The target is a GntR family transcriptional regulator.

Target sequence: MQLYIDNRSGAPIYDQIYSQIKDAILSGQVAEGAALPSIRALAKDLRISVITTKRAYDELENEGFIYTLPGKGCFVAERSTELLREENLRKIESHMQEIRRLANACRLTEQELDDMWRLQKEEAE

Starting binder sequence: SSREERKAAAKRRVRALIEQAKETEDPAEAERLLLEAFDVLDWLNEEGDKDPELRKELFRAVDEYLKNQ

The predicted pose of the binder on its target:
Amino acid sequence: MQLYIDNRSGAPIYDQIYSQIKDAILSGQVAEGAALPSIRALAKDLRISVITTKRAYDELENEGFIYTLPGKGCFVAERSTELLREENLRKIESHMQEIRRLANACRLTEQELDDMWRLQKEEAE
Amino acid sequence: SSREERKAAAKRRVRALIEQAKETEDPAEAERLLLEAFDVLDWLNEEGDKDPELRKELFRAVDEYLKNQ
């Protein structure tokens, strides 16, 4: 797993670390159960403070993406993709509710909505 | 009960470490104190005492420390 720090970014360094590790887990680049570097090793490799890496790891663990086995290290949680899926499903449901509200305001037919969705599928492909 | 007393003492220690870190002028000492606070909080979590409000307190202190770097 290769991490990089972009000092030109407006995002705090810990947030950059958090986001990159989260994305690596969710993309499958780092497998469930895989070991992560220790916070001290990562801090040394990136030439940043230990508290910065601890801050990122603690947030990842609090959200369920990684876990710690005392004396053994930090590891990718087996349920990490499931947690993201649940979060994205809630977002999808929220967006669908807003789409429904706007469609009702515009009095769109079911066929008109189906046509709009079909167009989106073609653009994504 | 002795286990519950140790947990309560640990929570007081986390808060004391946070306050000491805010009062310390040496950035290296502030970092050490905040890392120790994480260690104590990690012990609390391992003992089954997940305290989201105390974790938020520590996060805010860490974020403030990092802002001044």
């Amino acid at each position: 797993m290769q991490l990089y720090i972009d000092n030109r970014s407006g995002a705090p360094i810990y947030d950059q670390i958090y986001s990159q590790i989260k994305d690596a887990i969710l993309s499958g680049q780092v497998a469930e159960g895989a070991a992560l570097p220790s916070i001290r090793a990562l801090a040394k490799d990136l030439r940043i403070s230990v508290i910065t890496t601890k801050r990122a790891y603690d947030e990842l663990e609090n959200e369920g993406f990684i876990y710690t086995l005392p004396g053994k290290g930090c590891f990718v949680a087996e349920r990490s993709t499931e947690l993201l899926r649940e979060e994205n499903l809630r977002k999808i449901e929220s967006h669908m509710q807003e789409i429904r509200r706007l469609a009702n305001a515009c009095r769109l037919t079911e066929q008109e909505l189906d046509d709009m969705w079909r167009l989106q599928k073609e653009e994504a492909e | 009960s002795s286990r519950e007393e140790r947990k309560a003492a640990a929570k007081r220690r986390v808060r004391a470490l946070i306050e000491q870190a805010k009062e310390t002028e040496d950035p290296a000492e502030a970092e050490r104190l905040l890392l120790e606070a994480f260690d104590v909080l990690d012990w609390l979590n391992e003992e089954g005492d997940k305290d989201p409000e105390l974790r938020k307190e520590l996060f805010r202190a860490v974020d403030e420390y990092l802002k001044n770097q």

All structures and changes in binding described here come from prediction, not from measurement.

## Variant 1

Leu66, in the binder's helix 3, only grazes target Tyr14, Ser49, Ile51 and Thr52. What does Leu66Pro do?

Result: It is expected to reduce affinity, so the starting design remains the baseline. Pro66 makes no lasting target contact, and proline, lacking a backbone amide hydrogen, probably unsettles the helix.

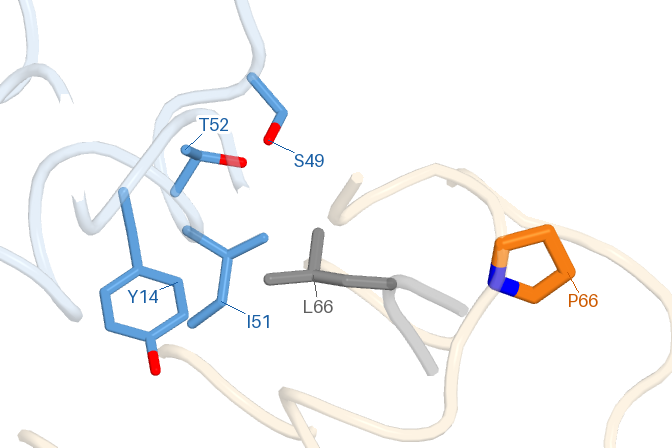
Leu66Pro beside target Tyr14, Ser49, Ile51 and Thr52, with the old side chain gray, the new one orange and target residues blue. Here and below, any dashes link polar atoms that lie close in one sampled model; the description keeps to bonds found in a majority of the models.

## Variant 2

Binder Phe38, in helix 2, rests against target Ile51, Lys54 and Asp58. How does Phe38Met fare?

Result: The calculation favors it, and it becomes the baseline. Met38 keeps Ile51 and Lys54, while new salt bridges join binder Asp39 to target Lys54 and binder Arg55 to target Glu59. Other contacts are lost, so the benefit may reflect a rearranged interface more than methionine itself.

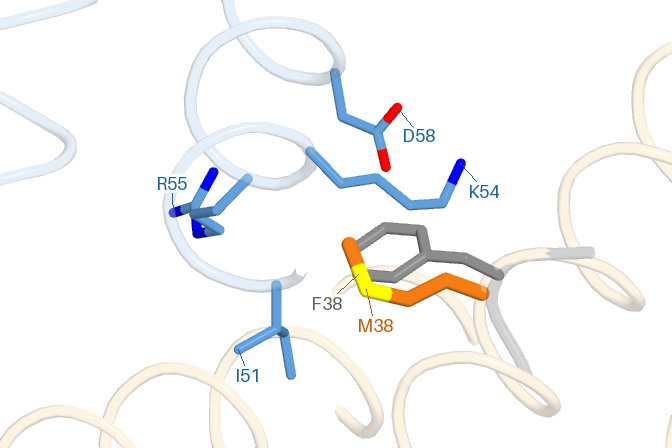
Phe38Met with target Ile51, Lys54, Arg55 and Asp58.

## Variant 3

Binder Met38 touches target Ile51 and Lys54, while Phe59 in helix 3 meets target Arg55 and Asp58. What follows from Met38Gln plus Phe59Gln?

Result: The modelled interaction gets much weaker, and both edits are dropped. The binder cannot be placed reliably. Losing two hydrophobic side chains is a plausible cause, though neither edit can be blamed alone.

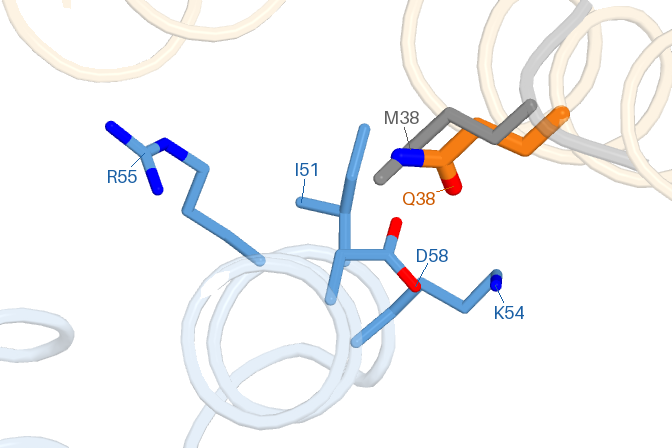
Met38Gln with target Ile51, Lys54, Arg55 and Asp58.

## Variant 4

What if binder Phe59, lying against target Arg55 and Asp58, takes a smaller, polar ring through Phe59His?

Result: This is predicted to boost binding and is carried forward. His59 both lies against target Arg55 and hydrogen-bonds to it, and binder Val62 regains contact with that arginine. A compact ring that can hydrogen-bond seems suited to this charged patch.

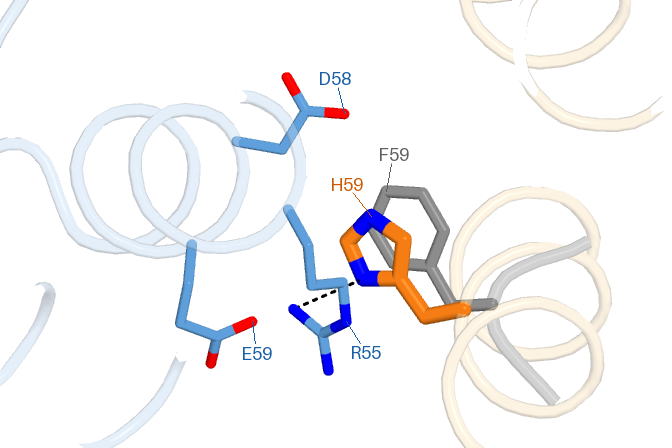
Phe59His with target Arg55, Asp58 and Glu59.

## Variant 5

Binder His59 now hydrogen-bonds to target Arg55. How does an acidic replacement, His59Glu, compare?

Result: It is strongly disfavored by the calculation, so histidine stays. The glutamate still touches target Arg55 but loses the hydrogen bond and sits near target Glu59, which probably repels it.

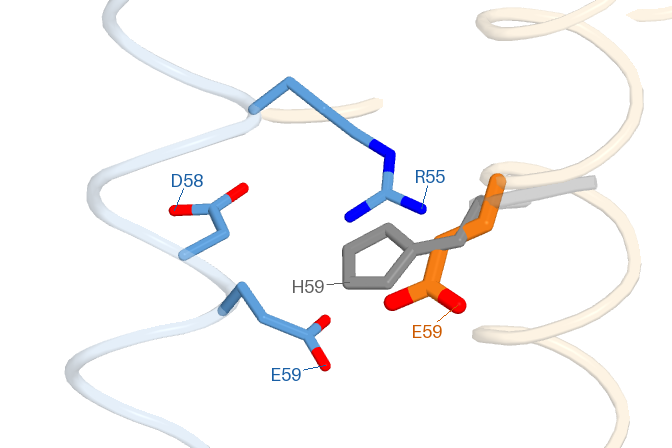
His59Glu with target Arg55, Asp58 and Glu59.

## Variant 6

In helix 3, binder Asp63 forms a salt bridge with target Arg55 and touches target Tyr14. What is the effect of Asp63Phe?

Result: Affinity is expected to fall sharply, and the baseline stands. No dependable bound arrangement emerges, likely because phenylalanine has no charge to pair with the arginine.

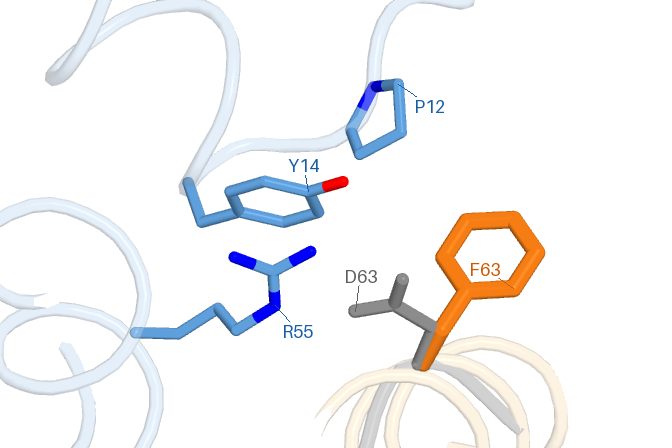
Asp63Phe overlaid on the baseline's pose, with target Pro12, Tyr14 and Arg55.

## Variant 7

Binder Leu66 lightly brushes target Tyr14, Ile51 and Thr52. Does Leu66Tyr help or hurt?

Result: It is expected to hurt greatly, and leucine is kept. Tyr66 settles against target Ile51, and binder His59 gains a hydrogen bond to target Asp58. These added contacts do not explain the loss.

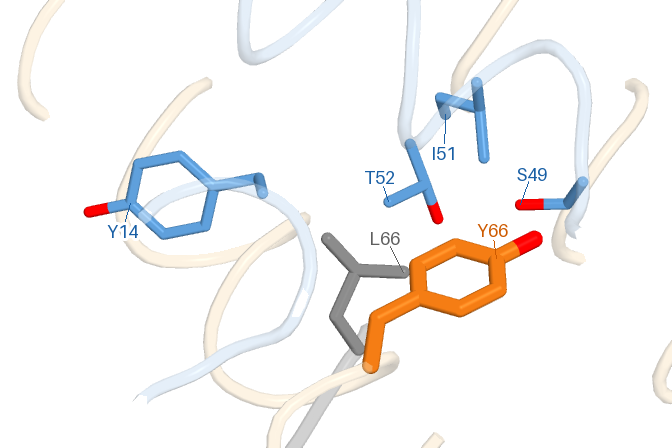
Leu66Tyr with target Tyr14, Ser49, Ile51 and Thr52.

## Variant 8

Binder Met38 contacts target Ile51 and Lys54, and Val62 in helix 3 contacts target Ile51 and Arg55. What happens with Met38Trp and Val62Gln together?

Result: The pair is predicted to diminish binding severely and is discarded. Trp38 meets target Lys54 and Asp58 but leaves Ile51, while Gln62 keeps valine's partners and hydrogen-bonds to the Ile51 backbone. New polar links here and elsewhere may not repay the lost hydrophobic cover on Ile51, but the two effects cannot be separated.

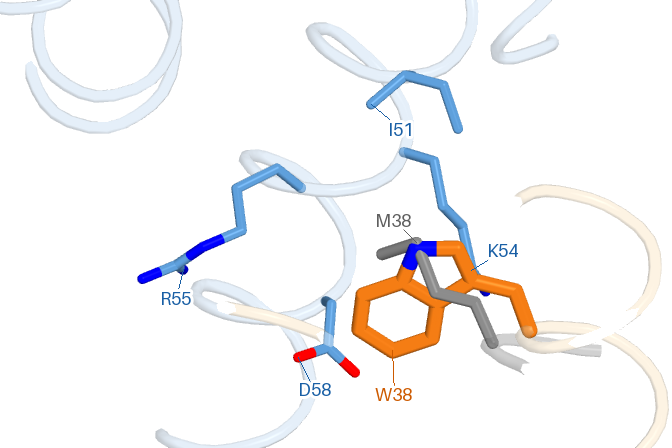
Met38Trp with target Ile51, Lys54, Arg55 and Asp58.

## Variant 9

The binder's own Arg55, in helix 3, touches target Asn62 and hydrogen-bonds to it. What does Arg55His change?

Result: The modelled interaction gets weaker, so arginine remains. His55 finds no consistent partner on the target, presumably because it is too short to reach Asn62.

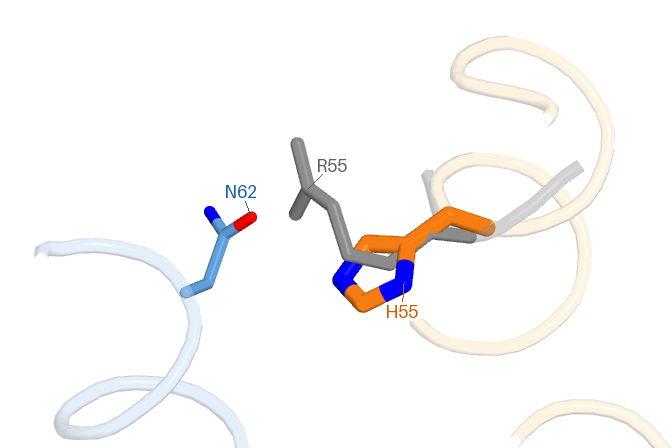
Binder Arg55His with target Asn62.

## Variant 10

Binder Glu46, in helix 2, scarcely reaches target Pro70, while Tyr65 in helix 3 leans on target Ile51. How do Glu46Phe and Tyr65Phe fare together?

Result: They are expected to enhance affinity, and both join the baseline. Phe46 sits against Pro70, Phe65 retains Ile51, and binder His59 hydrogen-bonds to target Asp58. Each edit offers a nonpolar partner a more hydrophobic surface, so either or both could be responsible.

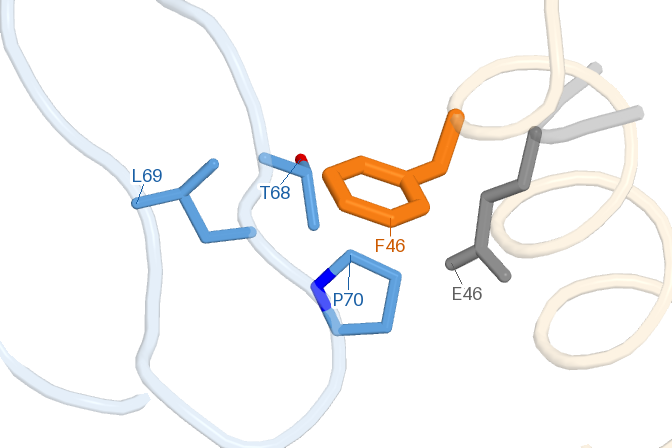
Glu46Phe with target Thr68, Leu69 and Pro70.

## Variant 11

Binder Asp63 still pairs its charge with target Arg55. What comes of Asp63Trp?

Result: The calculation heavily disfavors it and finds no trustworthy placement for the binder, so aspartate stays. As with phenylalanine, trading a salt bridge for aromatic bulk is the likely problem.

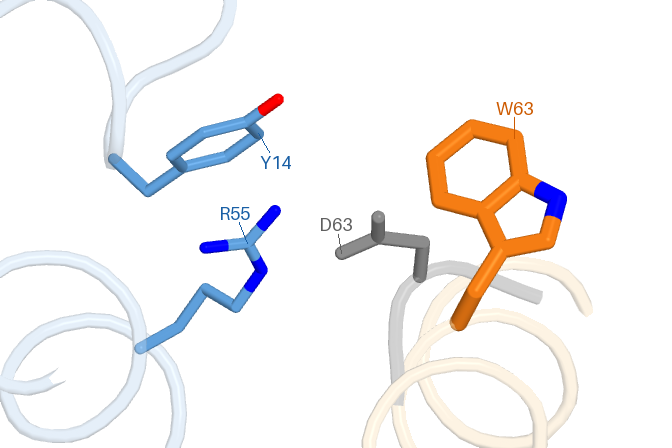
Asp63Trp with target Tyr14 and Arg55.

## Variant 12

Binder Glu31 and Leu34, a turn apart in helix 2, both contact target Ile51. What do Glu31Ile and Leu34Tyr do together?

Result: They are expected to reduce affinity substantially, and neither is kept. Ile31 stays against Ile51, but Tyr34 only skims it and binder Phe65 loses it. Binder Arg55 also loses its hydrogen bond to target Asn62. The fit around Ile51 seems disturbed, though this variant cannot show which edit is responsible.

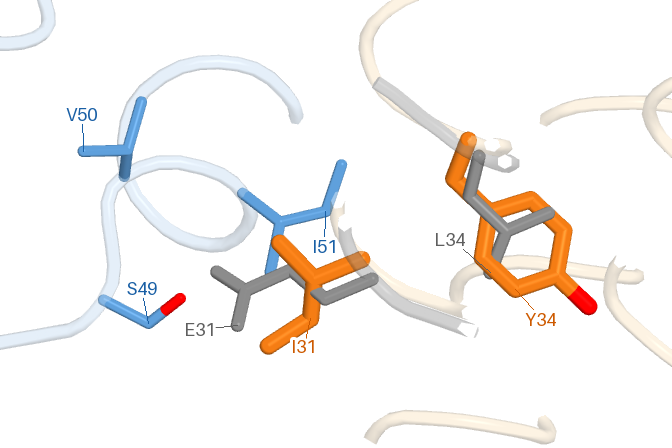
Glu31Ile and Leu34Tyr with target Ser49, Val50 and Ile51.

## Variant 13

Binder His59 lies against target Arg55 and hydrogen-bonds to target Asp58. How does His59Tyr compare?

Result: It is predicted to diminish binding, leaving the baseline unchanged. Tyr59 preserves both interactions, but binder Val62 parts from target Arg55, and binder Arg55 no longer hydrogen-bonds to target Asn62. The larger ring may nudge its neighbors out of place.

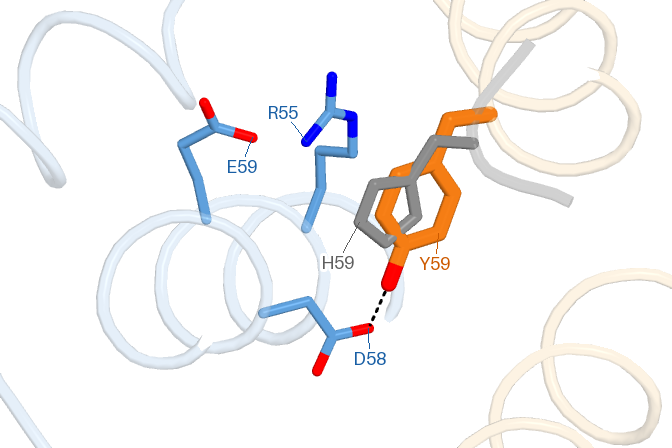
His59Tyr with target Arg55, Asp58 and Glu59.

## Variant 14

Binder Glu31 sits against target Ile51. What happens when Glu31Arg reverses its charge?

Result: The modelled interaction gets far weaker, with no well-defined complex, and the edit is dropped. Target Val50 and Ile51 begin a helix, where exposed backbone amides generally welcome a negative charge, so arginine is probably a poor match.

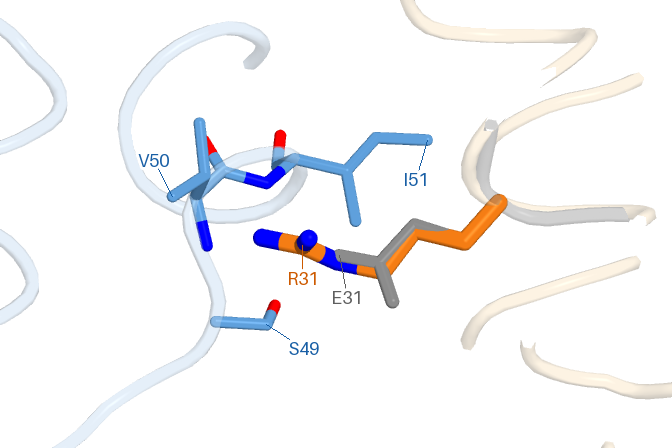
Glu31Arg overlaid on the baseline's pose, with target Ser49, Val50 and Ile51.

## Variant 15

What does Glu31Ile do alone, replacing the binder's acid beside target Ile51 with a hydrophobic side chain?

Result: It is expected to hurt badly, so glutamate remains. Ile31 touches Ile51, but binder Leu34 and Met38 both lose that contact, and the hydrogen bond to target Asn62 disappears. Glutamate may help position helix 2 in a way that nonpolar contact cannot.

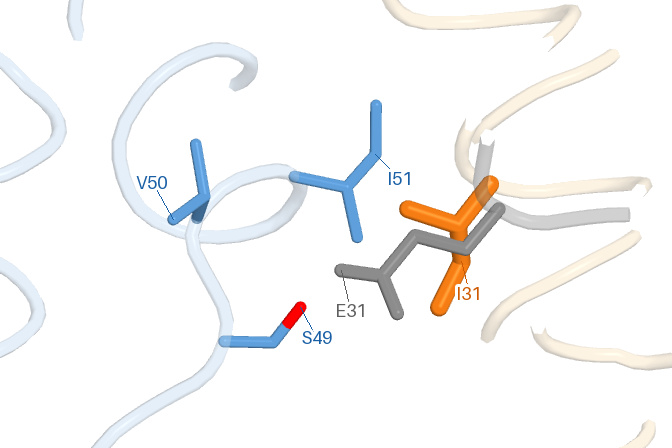
Glu31Ile with target Ser49, Val50 and Ile51.

## Variant 16

Binder Met38 rests on target Ile51 and Lys54. What follows when Met38Phe restores the starting residue?

Result: The reversal is predicted to boost binding and becomes the baseline. Phe38 adds contact with target Asp58, binder Glu31 hydrogen-bonds to the backbone of target Val50 and Ile51, and binder Asp42 meets target Thr68. Since the opposite edit is favored in variant 2, the preference here probably depends on the intervening edits at positions 46, 59 and 65.

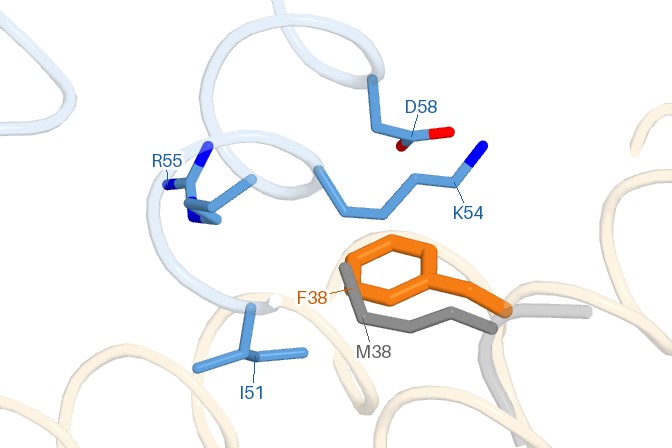
Met38Phe with target Ile51, Lys54, Arg55 and Asp58.

## Variant 17

Binder Leu41, in helix 2, makes glancing contact with target Asp58. What is the effect of Leu41Met?

Result: Predicted affinity is essentially unchanged, and the baseline keeps leucine. Met41 is just as marginal a contact, which suggests that neither side chain contributes much to the interface.

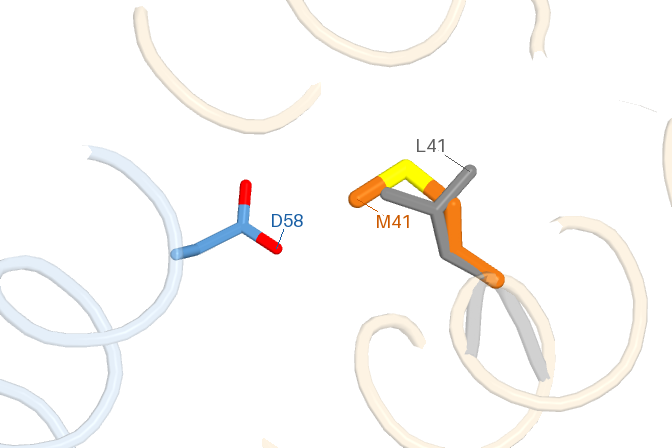
Leu41Met with target Asp58.

## What the predictions favor

The best design is variant 16, which differs from the start by Glu46Phe, Phe59His and Tyr65Phe. It is predicted to bind far better than the starting design, through a confidently modelled interface.

Final binder sequence: SSREERKAAAKRRVRALIEQAKETEDPAEAERLLLEAFDVLDWLNFEGDKDPELRKELHRAVDEFLKNQ

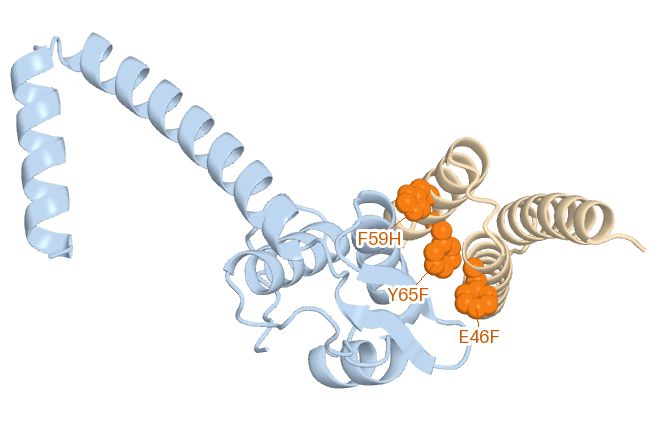
The final complex, with the target pale blue, the binder pale orange and side chains that differ from the start as orange spheres.

The predictions favor a hydrophobic cluster around target Ile51, built from binder Leu34, Leu35, Phe38, Val62 and Phe65. Position 38 accepts phenylalanine or methionine, with phenylalanine preferred in the final setting. Further along helix 2, binder Phe46 covers target Leu69 and Pro70, although its computed benefit is seen only together with Phe65.

Around this cluster, the calculation favors specific polar partners. Binder Glu31 offers an acid to the backbone of target Val50 and Ile51, and binder Asp63 offers another to target Arg55. The long binder Arg55 reaches target Asp58 and Asn62. At binder position 59, between target Arg55 and Asp58, histidine's small polar ring is preferred to phenylalanine, tyrosine or glutamate.

The predictions argue against arginine or isoleucine at binder position 31, histidine at 55, an acid at 59, large aromatics at 63, and proline or tyrosine at 66. They also disfavor the paired edits that put glutamine in place of hydrophobic interface residues. Extra contacts alone are a poor guide, since several variants gain hydrogen bonds while their modelled binding weakens.